Side-chain changes in a nanobody against a Demequina MarR regulator

A surface that mixes charged and nonpolar groups asks a binder to cover the greasy patches while supplying partners for the polar groups it takes out of water. This site on a MarR family winged helix-turn-helix transcriptional regulator from Demequina poses that problem, with acidic, basic and hydrophobic residues spread over helices and loops. All structures and binding effects described here were computed, and none was measured.

Target sequence: MTSRTDHLADVATAAISVARKIQSVPFDDPGIVPLCHLDRIVIRHIDRFPGLQPSEVAADLGLQASNTSTAIRSLTRLGLVEKRTDGADRRAKHLHLTAAGEDVGRRVRGEWAALLDPLVSSDEDAATLARALVALDDALNRHVGSHGALGPDHTEPGAQASTSVTPS

Starting nanobody (VHH): QVQLQESGGGLVQSGGSLRLSCAASRNIRSIYEVGWYRQAPGNQRELVASINAYGFTDYVDSVKGRFTISRDIAENTVYLQMNSLNPEDTAVYYCKGVRSPSGLGGDYWGKGTQVTVSS

Modelled complex:
Amino acid sequence: MTSRTDHLADVATAAISVARKIQSVPFDDPGIVPLCHLDRIVIRHIDRFPGLQPSEVAADLGLQASNTSTAIRSLTRLGLVEKRTDGADRRAKHLHLTAAGEDVGRRVRGEWAALLDPLVSSDEDAATLARALVALDDALNRHVGSHGALGPDHTEPGAQASTSVTPS
Amino acid sequence: QVQLQESGGGLVQSGGSLRLSCAASRNIRSIYEVGWYRQAPGNQRELVASINAYGFTDYVDSVKGRFTISRDIAENTVYLQMNSLNPEDTAVYYCKGVRSPSGLGGDYWGKGTQVTVSS
């Protein structure tokens, strides 16, 4: 019988391995400009939650501030992200996708779905996987919020694991 | 800014049903989590049910099987269907929105709606 300790270690190892393998697969869609792995995650997050500040994106994704800034600059240079002055604080820069960014975000989502579609056999299995991973990501976000930043800054491409931080 | 407005509260007999609505001033797909909380007199506000941006729900044990949280993206509204109500469910019910997974985007609260369950 496999112990709880063994199961938890397997969860961590598998999550890291799955993330690296997903990041290693090139996109087929020629309508997607070349994006590094971090840019793909950041554009998806801005697509889902428009109007966040860069620090909030970094916190939501468990990223170092420098890596987040680099991704946002890259996406802005590509014409995919823009900064707006929303609300009363004119110094606060709120991130939104441009029309081109929305199109790229949709295409990135499509590429990841197309990758996984033949690999996950049923709708029920897909929902189960998504629920478990999102729940763990949320729990890690709450843990990091009470114990400090998640993980050290990594210099290797594709080493980033995203996390969510719950409200505190 | 996100504004949340609750409606659907009222007086109902034990065993009855009510449906609460939480209408949002912005697209609820862009709100990471919406939750219903309740506060009875003399008690602290407690979570009742939540639904996140991925559609996953959670419930406090005392309402499982009786309450259902759902959302209607076209109507920009989150619902709490409350069945088999009992007097212990009497409280002011509040809708809370969490802007993003980290919570740094802020929390938004509605004004609350009274639910009273008579014996």

Residues were numbered sequentially along each chain, without an antibody scheme, and belong to the binder unless marked as the target's. Each round changed the baseline, the best design up to that point, and was judged against it.

In round 1, the binder carrying T57I+R99Q was predicted to bind less well than the starting design. In CDR3, R99 had hydrogen-bonded to the backbone of target G51 and rested on target L52, while T57 in CDR2 only grazed target R131. The variant could not be placed reliably. The shorter, neutral glutamine may have failed to replace arginine, but the two changes were not separated, and both were dropped.

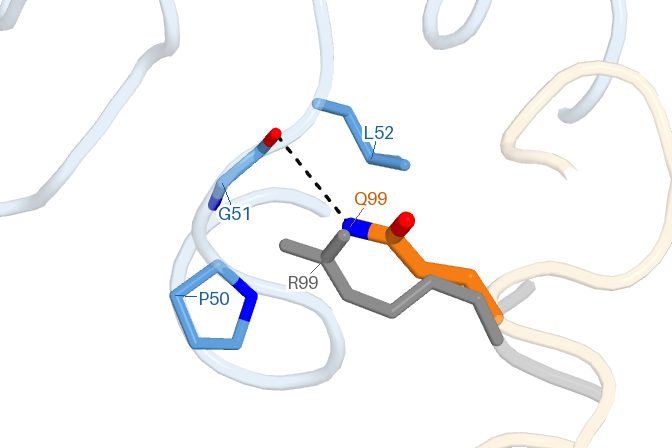
R99Q beside target P50, G51 and L52, with the old side chain gray, the new one orange and target residues blue. Throughout, dashed lines are the polar contacts of just the one model drawn; the discussion ignores those that don't recur across predictions.

Round 2 tried Y54D+S102D, which severely impaired predicted binding. Y54 in CDR2 had lain against target R48 and V134, and S102 in CDR3 had hydrogen-bonded to target D60 through both side chain and backbone. No dependable pose emerged. A carboxylate facing target D60 would be expected to repel it, although the lost aromatic packing could also have mattered.

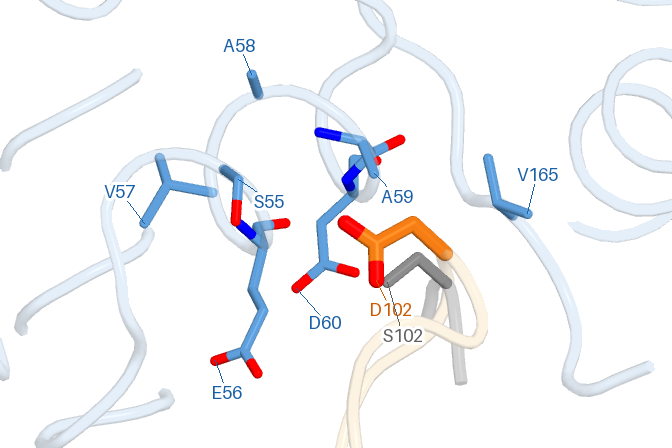
S102D laid onto the earlier design's pose, near target E56, A59 and D60.

Modelled affinity after S30L, in round 3, was reduced. S30 in CDR1 had sat against target P50, and with leucine there the binding geometry became uncertain. A nonpolar side chain would ordinarily be a reasonable neighbor for proline, so the contacts did not explain the loss. The starting design remained the baseline.

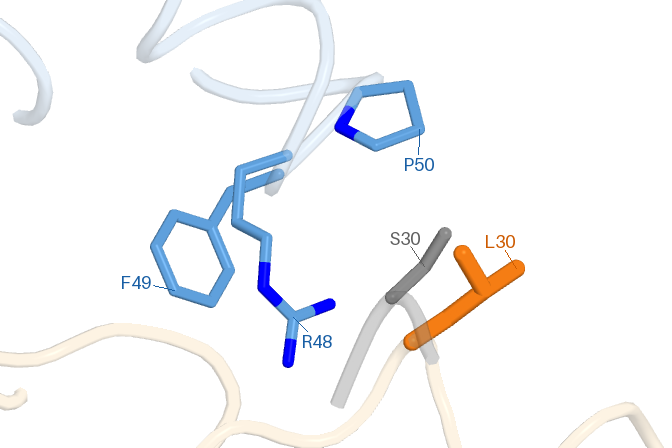
S30L with target R48, F49 and P50.

With D107Q, the binder of round 4 outperformed the baseline in predicted binding. D107 in CDR3 had made no lasting contact, whereas Q107 formed backbone-to-backbone hydrogen bonds with target P152 and H154. The pose shifted: G103 paired with the backbone of target G151, Y108 met target H154 and W109 hydrogen-bonded to target D153, while R99 lost its bond to target G51. Because the bonds from Q107 used its main chain, the benefit may have come from removing a negative charge near the loop bearing target D153. D107Q was carried forward.

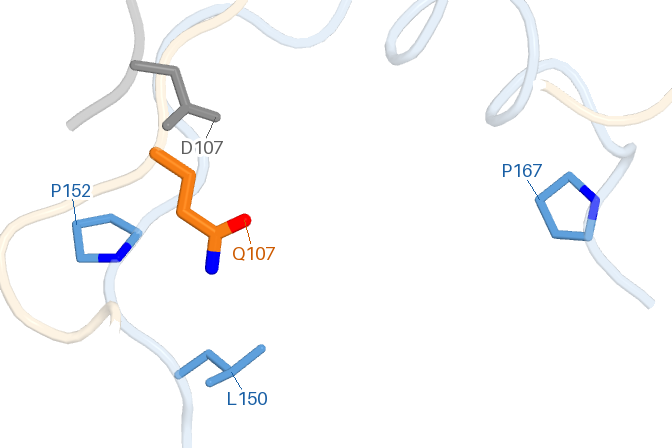
D107Q with target L150, P152 and P167.

Round 5 introduced L104A+Q107D, which weakened computed binding. L104 in CDR3 had touched target A59 and L150, and the smaller alanine met target E56 instead. The restored aspartate again found no steady partner, and the contacts of G103 with target G151 and Y108 with target H154 disappeared. This resembled round 4 in reverse, though trimming the leucine may have contributed.

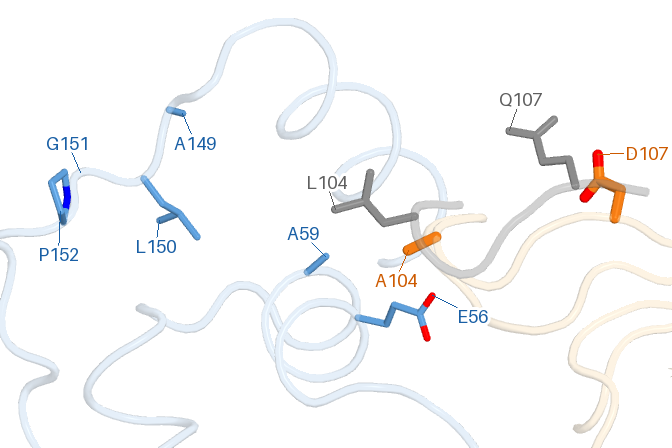
L104A+Q107D with target E56, A59, L150, G151 and P152.

Predicted affinity after S102D+Q107T, in round 6, fell steeply. The changes replaced the serine bonded to target D60 and the glutamine alongside target P152 and H154, and left no trustworthy pose. Both this round and round 2 put aspartate at position 102 and fared very poorly, consistent with charge repulsion, though neither tested it alone.

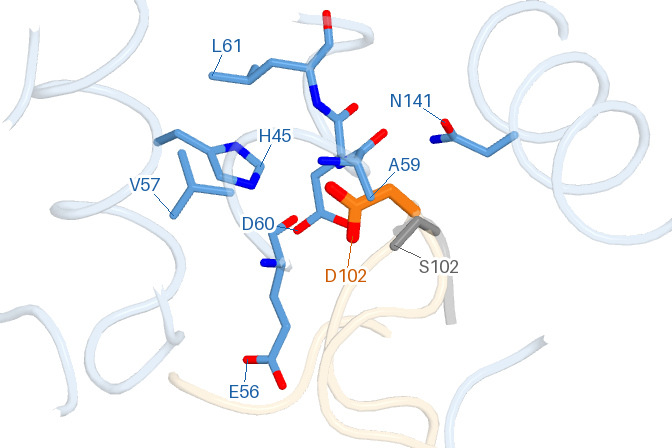
S102D laid onto the earlier design's pose, among target H45, E56, A59, D60 and N141.

In round 7, the binder carrying S100G fell far short of the baseline in modelled binding. S100 in CDR3 had nestled against target L52 and hydrogen-bonded to target D60. Glycine has no side chain for either job and makes a loop more flexible, and either effect could explain why the variant had no well-defined placement.

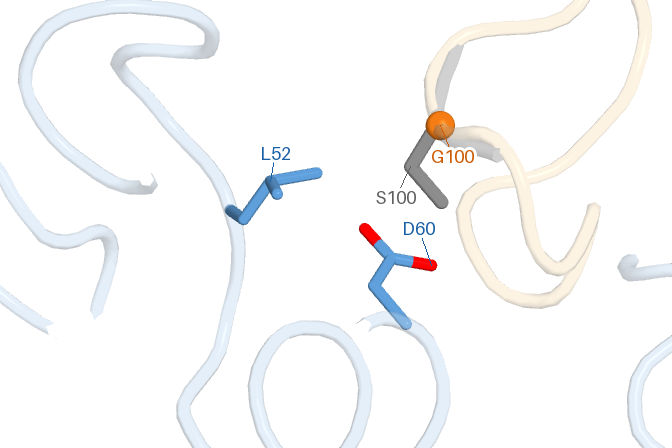
S100G with target L52 and D60.

Round 8 combined Y32F+S100A, which impaired predicted binding. Each change removed a hydroxyl. F32 in CDR1 still lay against target F49 and D138, and A100 against target L52, but their respective hydrogen bonds to target D138 and D60 were gone. W109 also lost its contacts with target D153, T155 and E156. Packing alone seemed a poor substitute for partnering the carboxylates, though the cost could not be divided between the changes.

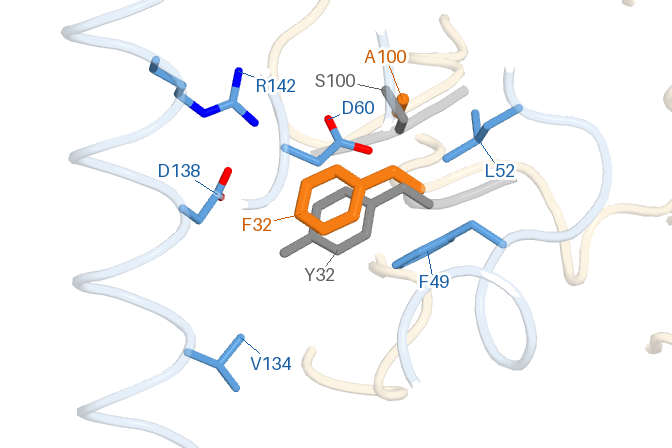
Y32F+S100A with target F49, L52, D60 and D138.

Computed affinity after P101A+G106A, in round 9, was greatly reduced. P101 in CDR3 had fitted against target H45, F49 and D60, while G106 only brushed target G151, P152 and H154. The variant settled into no convincing pose. Alanine lacks both the ring surface and the rigidity of proline, which may have loosened that fit, but replacing the glycine could also have disturbed the loop's shape.

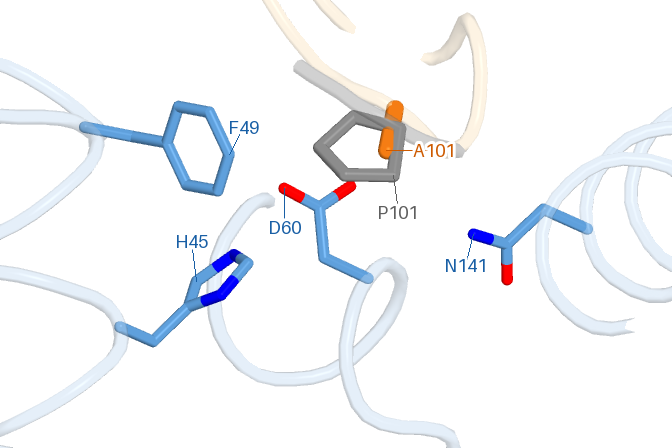
P101A with target H45, F49, D60 and N141.

With L104V, the binder of round 10 roughly matched the baseline in predicted binding. Valine kept the contact with target A59 and exchanged target L150 for target E56, while W109 let go of target T155 and E156. The position apparently tolerated a smaller branched side chain, and those W109 contacts seemed to count for little. The baseline kept leucine.

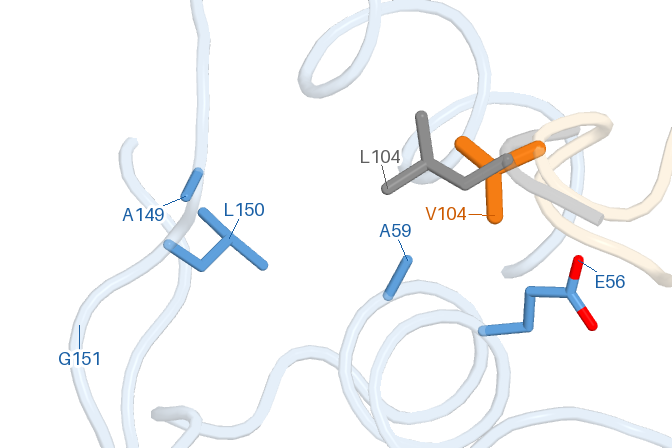
L104V with target E56, A59 and L150.

Round 11 made F56L, which weakened modelled binding. The ring of F56 in CDR2 had covered target A130, R131 and V134 along a helix, whereas leucine met target A135. The pose shifted, and distant CDR3 contacts with target G151 and H154 were lost. A broad, flat ring probably seated the binder on this helix in a way leucine could not.

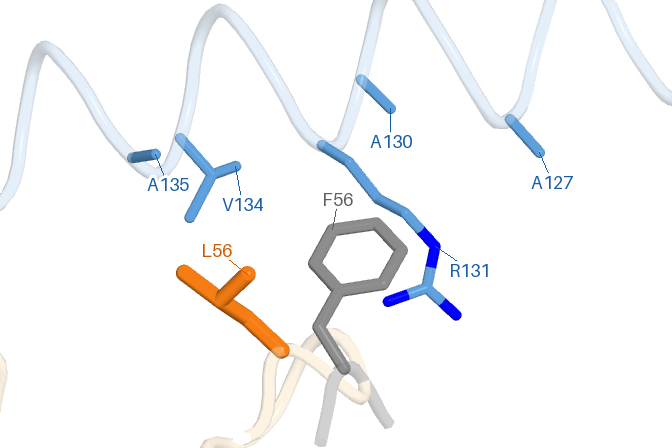
F56L with target A130, R131, V134 and A135.

Predicted affinity after L104Y+Y108Q, in round 12, was lower. Y104 touched target E56 and A59, as valine had, but Q108 gave up the packing of Y108 on target H154. The backbone bonds to target G151 and H154 also went, as did the contact of R99 with target L52. Either the missing ring at 108 or the added bulk at 104 could have been responsible. The baseline still carried only D107Q.

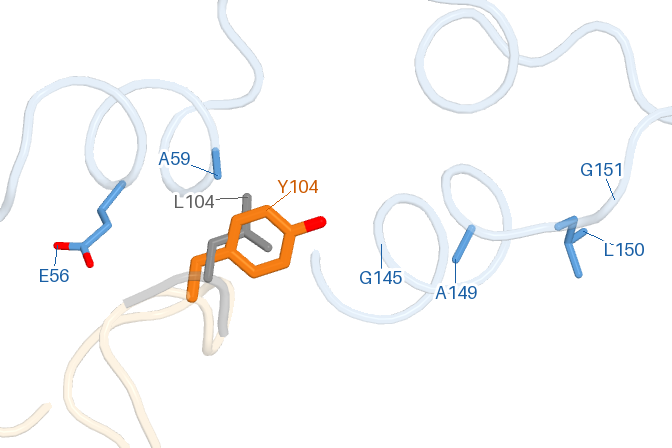
L104Y with target E56, A59, L150 and G151.

In round 13, the binder carrying S100Y was computed to bind far less well than the baseline. Serine had fitted against target L52 while bonding to target D60, and with tyrosine no reliable pose was found. Tyrosine also has a hydroxyl, but holds it much farther out on a bulky ring, which suggested that size and reach mattered here.

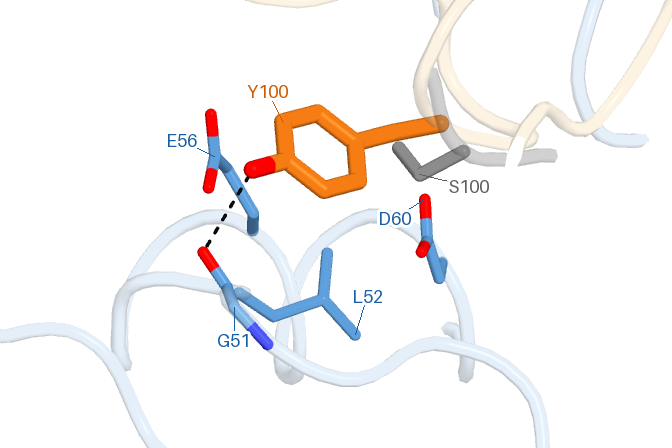
S100Y with target G51, L52, E56 and D60.

Round 14 paired S30Y+G103R, which improved predicted binding. Y30 rested on target P50, as serine had. R103 traded the backbone bond with target G151 for a salt bridge to target D138, and lay against target R142 despite their like charges. The contacts of Q107 and Y108 with target H154 and of W109 with target D153 were lost. The salt bridge, or an aromatic face on the proline, may have outweighed those losses, but this round did not separate them. Both changes joined the baseline.

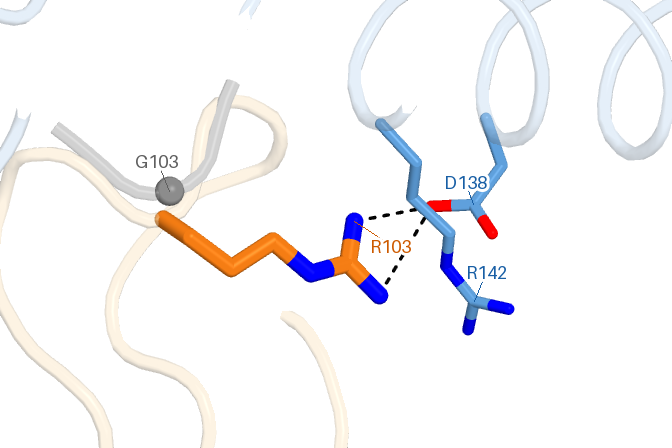
G103R with target D138 and R142.

Modelled affinity after P101S, in round 15, dropped sharply. Serine hydrogen-bonded to target D60 and N141 but gave up proline's packing on target H45 and F49. The pose moved, and R99 left target L52. Because this change came alone, it suggested that new polar bonds could not replace the nonpolar ring and the backbone restraint of proline.

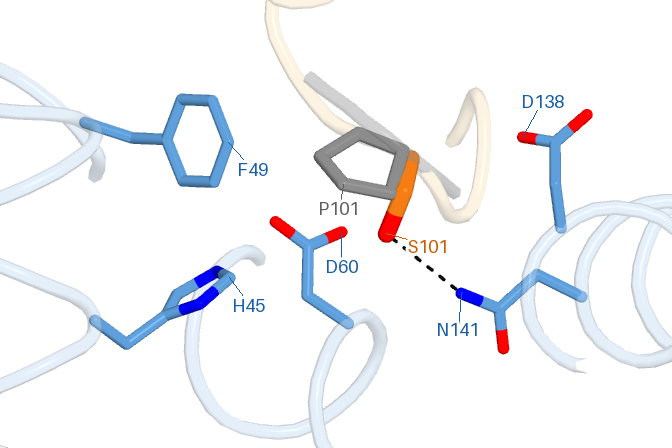
P101S with target H45, F49, D60, D138 and N141.

With Y30S+S100G, the binder of round 16 underperformed the baseline in predicted binding. S30 still touched target P50, but G100 only skimmed target D60, without the hydrogen bond or the contact with target L52. T57 also lost a backbone bond to target R131. The setback was milder than in round 7, perhaps because R103 now offered another anchor, and the share due to Y30S was unknown.

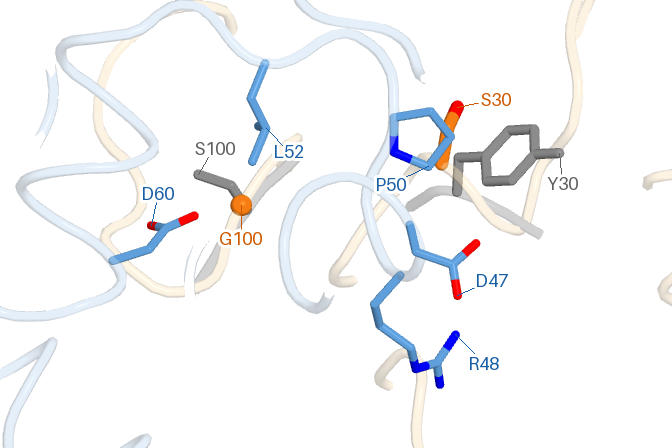
Y30S+S100G with target R48, P50, L52 and D60.

Round 17 tried S102T+L104P, which greatly impaired computed binding. S102 had been doubly bonded to target D60, and L104 had lain against target E56 and A59, but the variant's placement was uncertain. Threonine's extra methyl may have crowded a tight spot, or proline may have bent the loop out of shape.

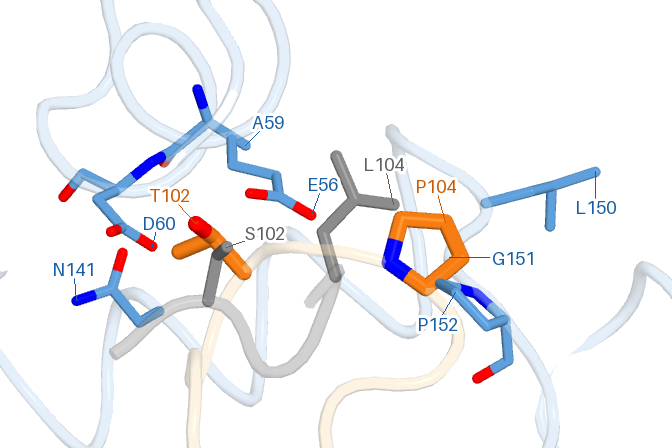
S102T+L104P laid onto the earlier design's pose, near target E56, A59, D60 and L150.

Predicted affinity after R29K+I31L, in round 18, improved. In CDR1, R29 had grazed target R48, and K29 made no persistent contact. I31 had had no steady partner, and L31 lightly touched target F49. Less repulsion from target R48 or a better-settled loop was possible, but such faint contacts did not explain the gain. Both changes were kept.

The best design overall carried R29K+S30Y+I31L+G103R+D107Q. It was predicted to bind far better than the starting nanobody, with moderate confidence in the modelled interface.

Final nanobody: QVQLQESGGGLVQSGGSLRLSCAASRNIKYLYEVGWYRQAPGNQRELVASINAYGFTDYVDSVKGRFTISRDIAENTVYLQMNSLNPEDTAVYYCKGVRSPSRLGGQYWGKGTQVTVSS

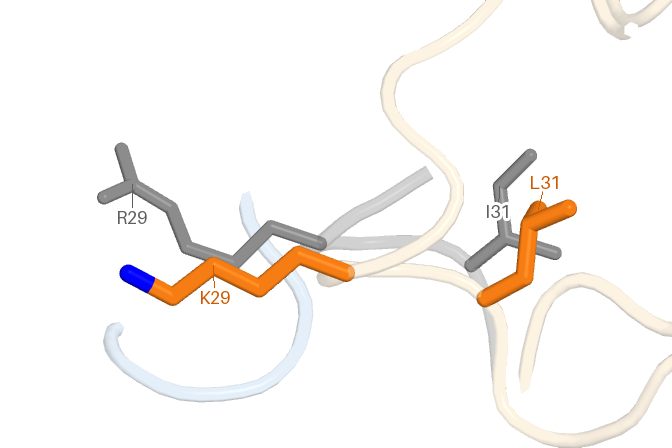
R29K+I31L, with no target residue close enough to be drawn.



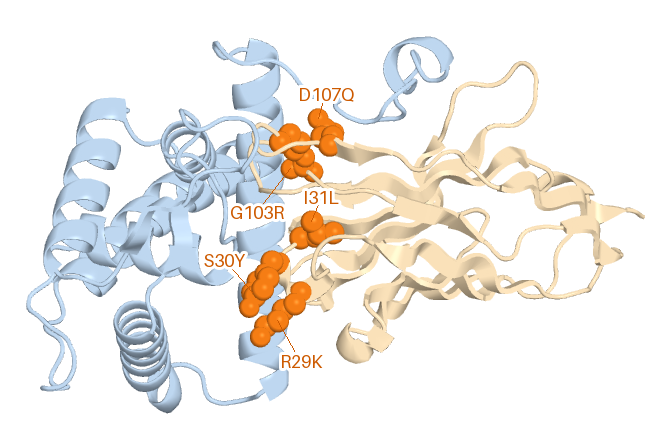
The whole final complex, with the target pale blue, the binder pale orange and side chains that differ from the start as orange spheres.

The predictions favored a compact S100, P101, S102 motif in CDR3, with small hydroxyl side chains bonding to target D60 and a proline ring against target H45 and F49. They also favored an aromatic ring at 56 on the helix around target V134 and neutral glutamine over aspartate at 107, while leucine and valine both served at 104. Less directly, because the evidence came from paired changes, they favored tyrosine at 32 and arginine at 103 as partners for target D138, tyrosines at 30 and 54 against target P50 and V134 respectively, and arginine at 99 along the backbone of target P50 and G51. They argued against aspartate at 102, removing the side chain at 100 or making it bulky, leucine at 30 or 56, and giving up the proline at 101, even in exchange for more hydrogen bonds.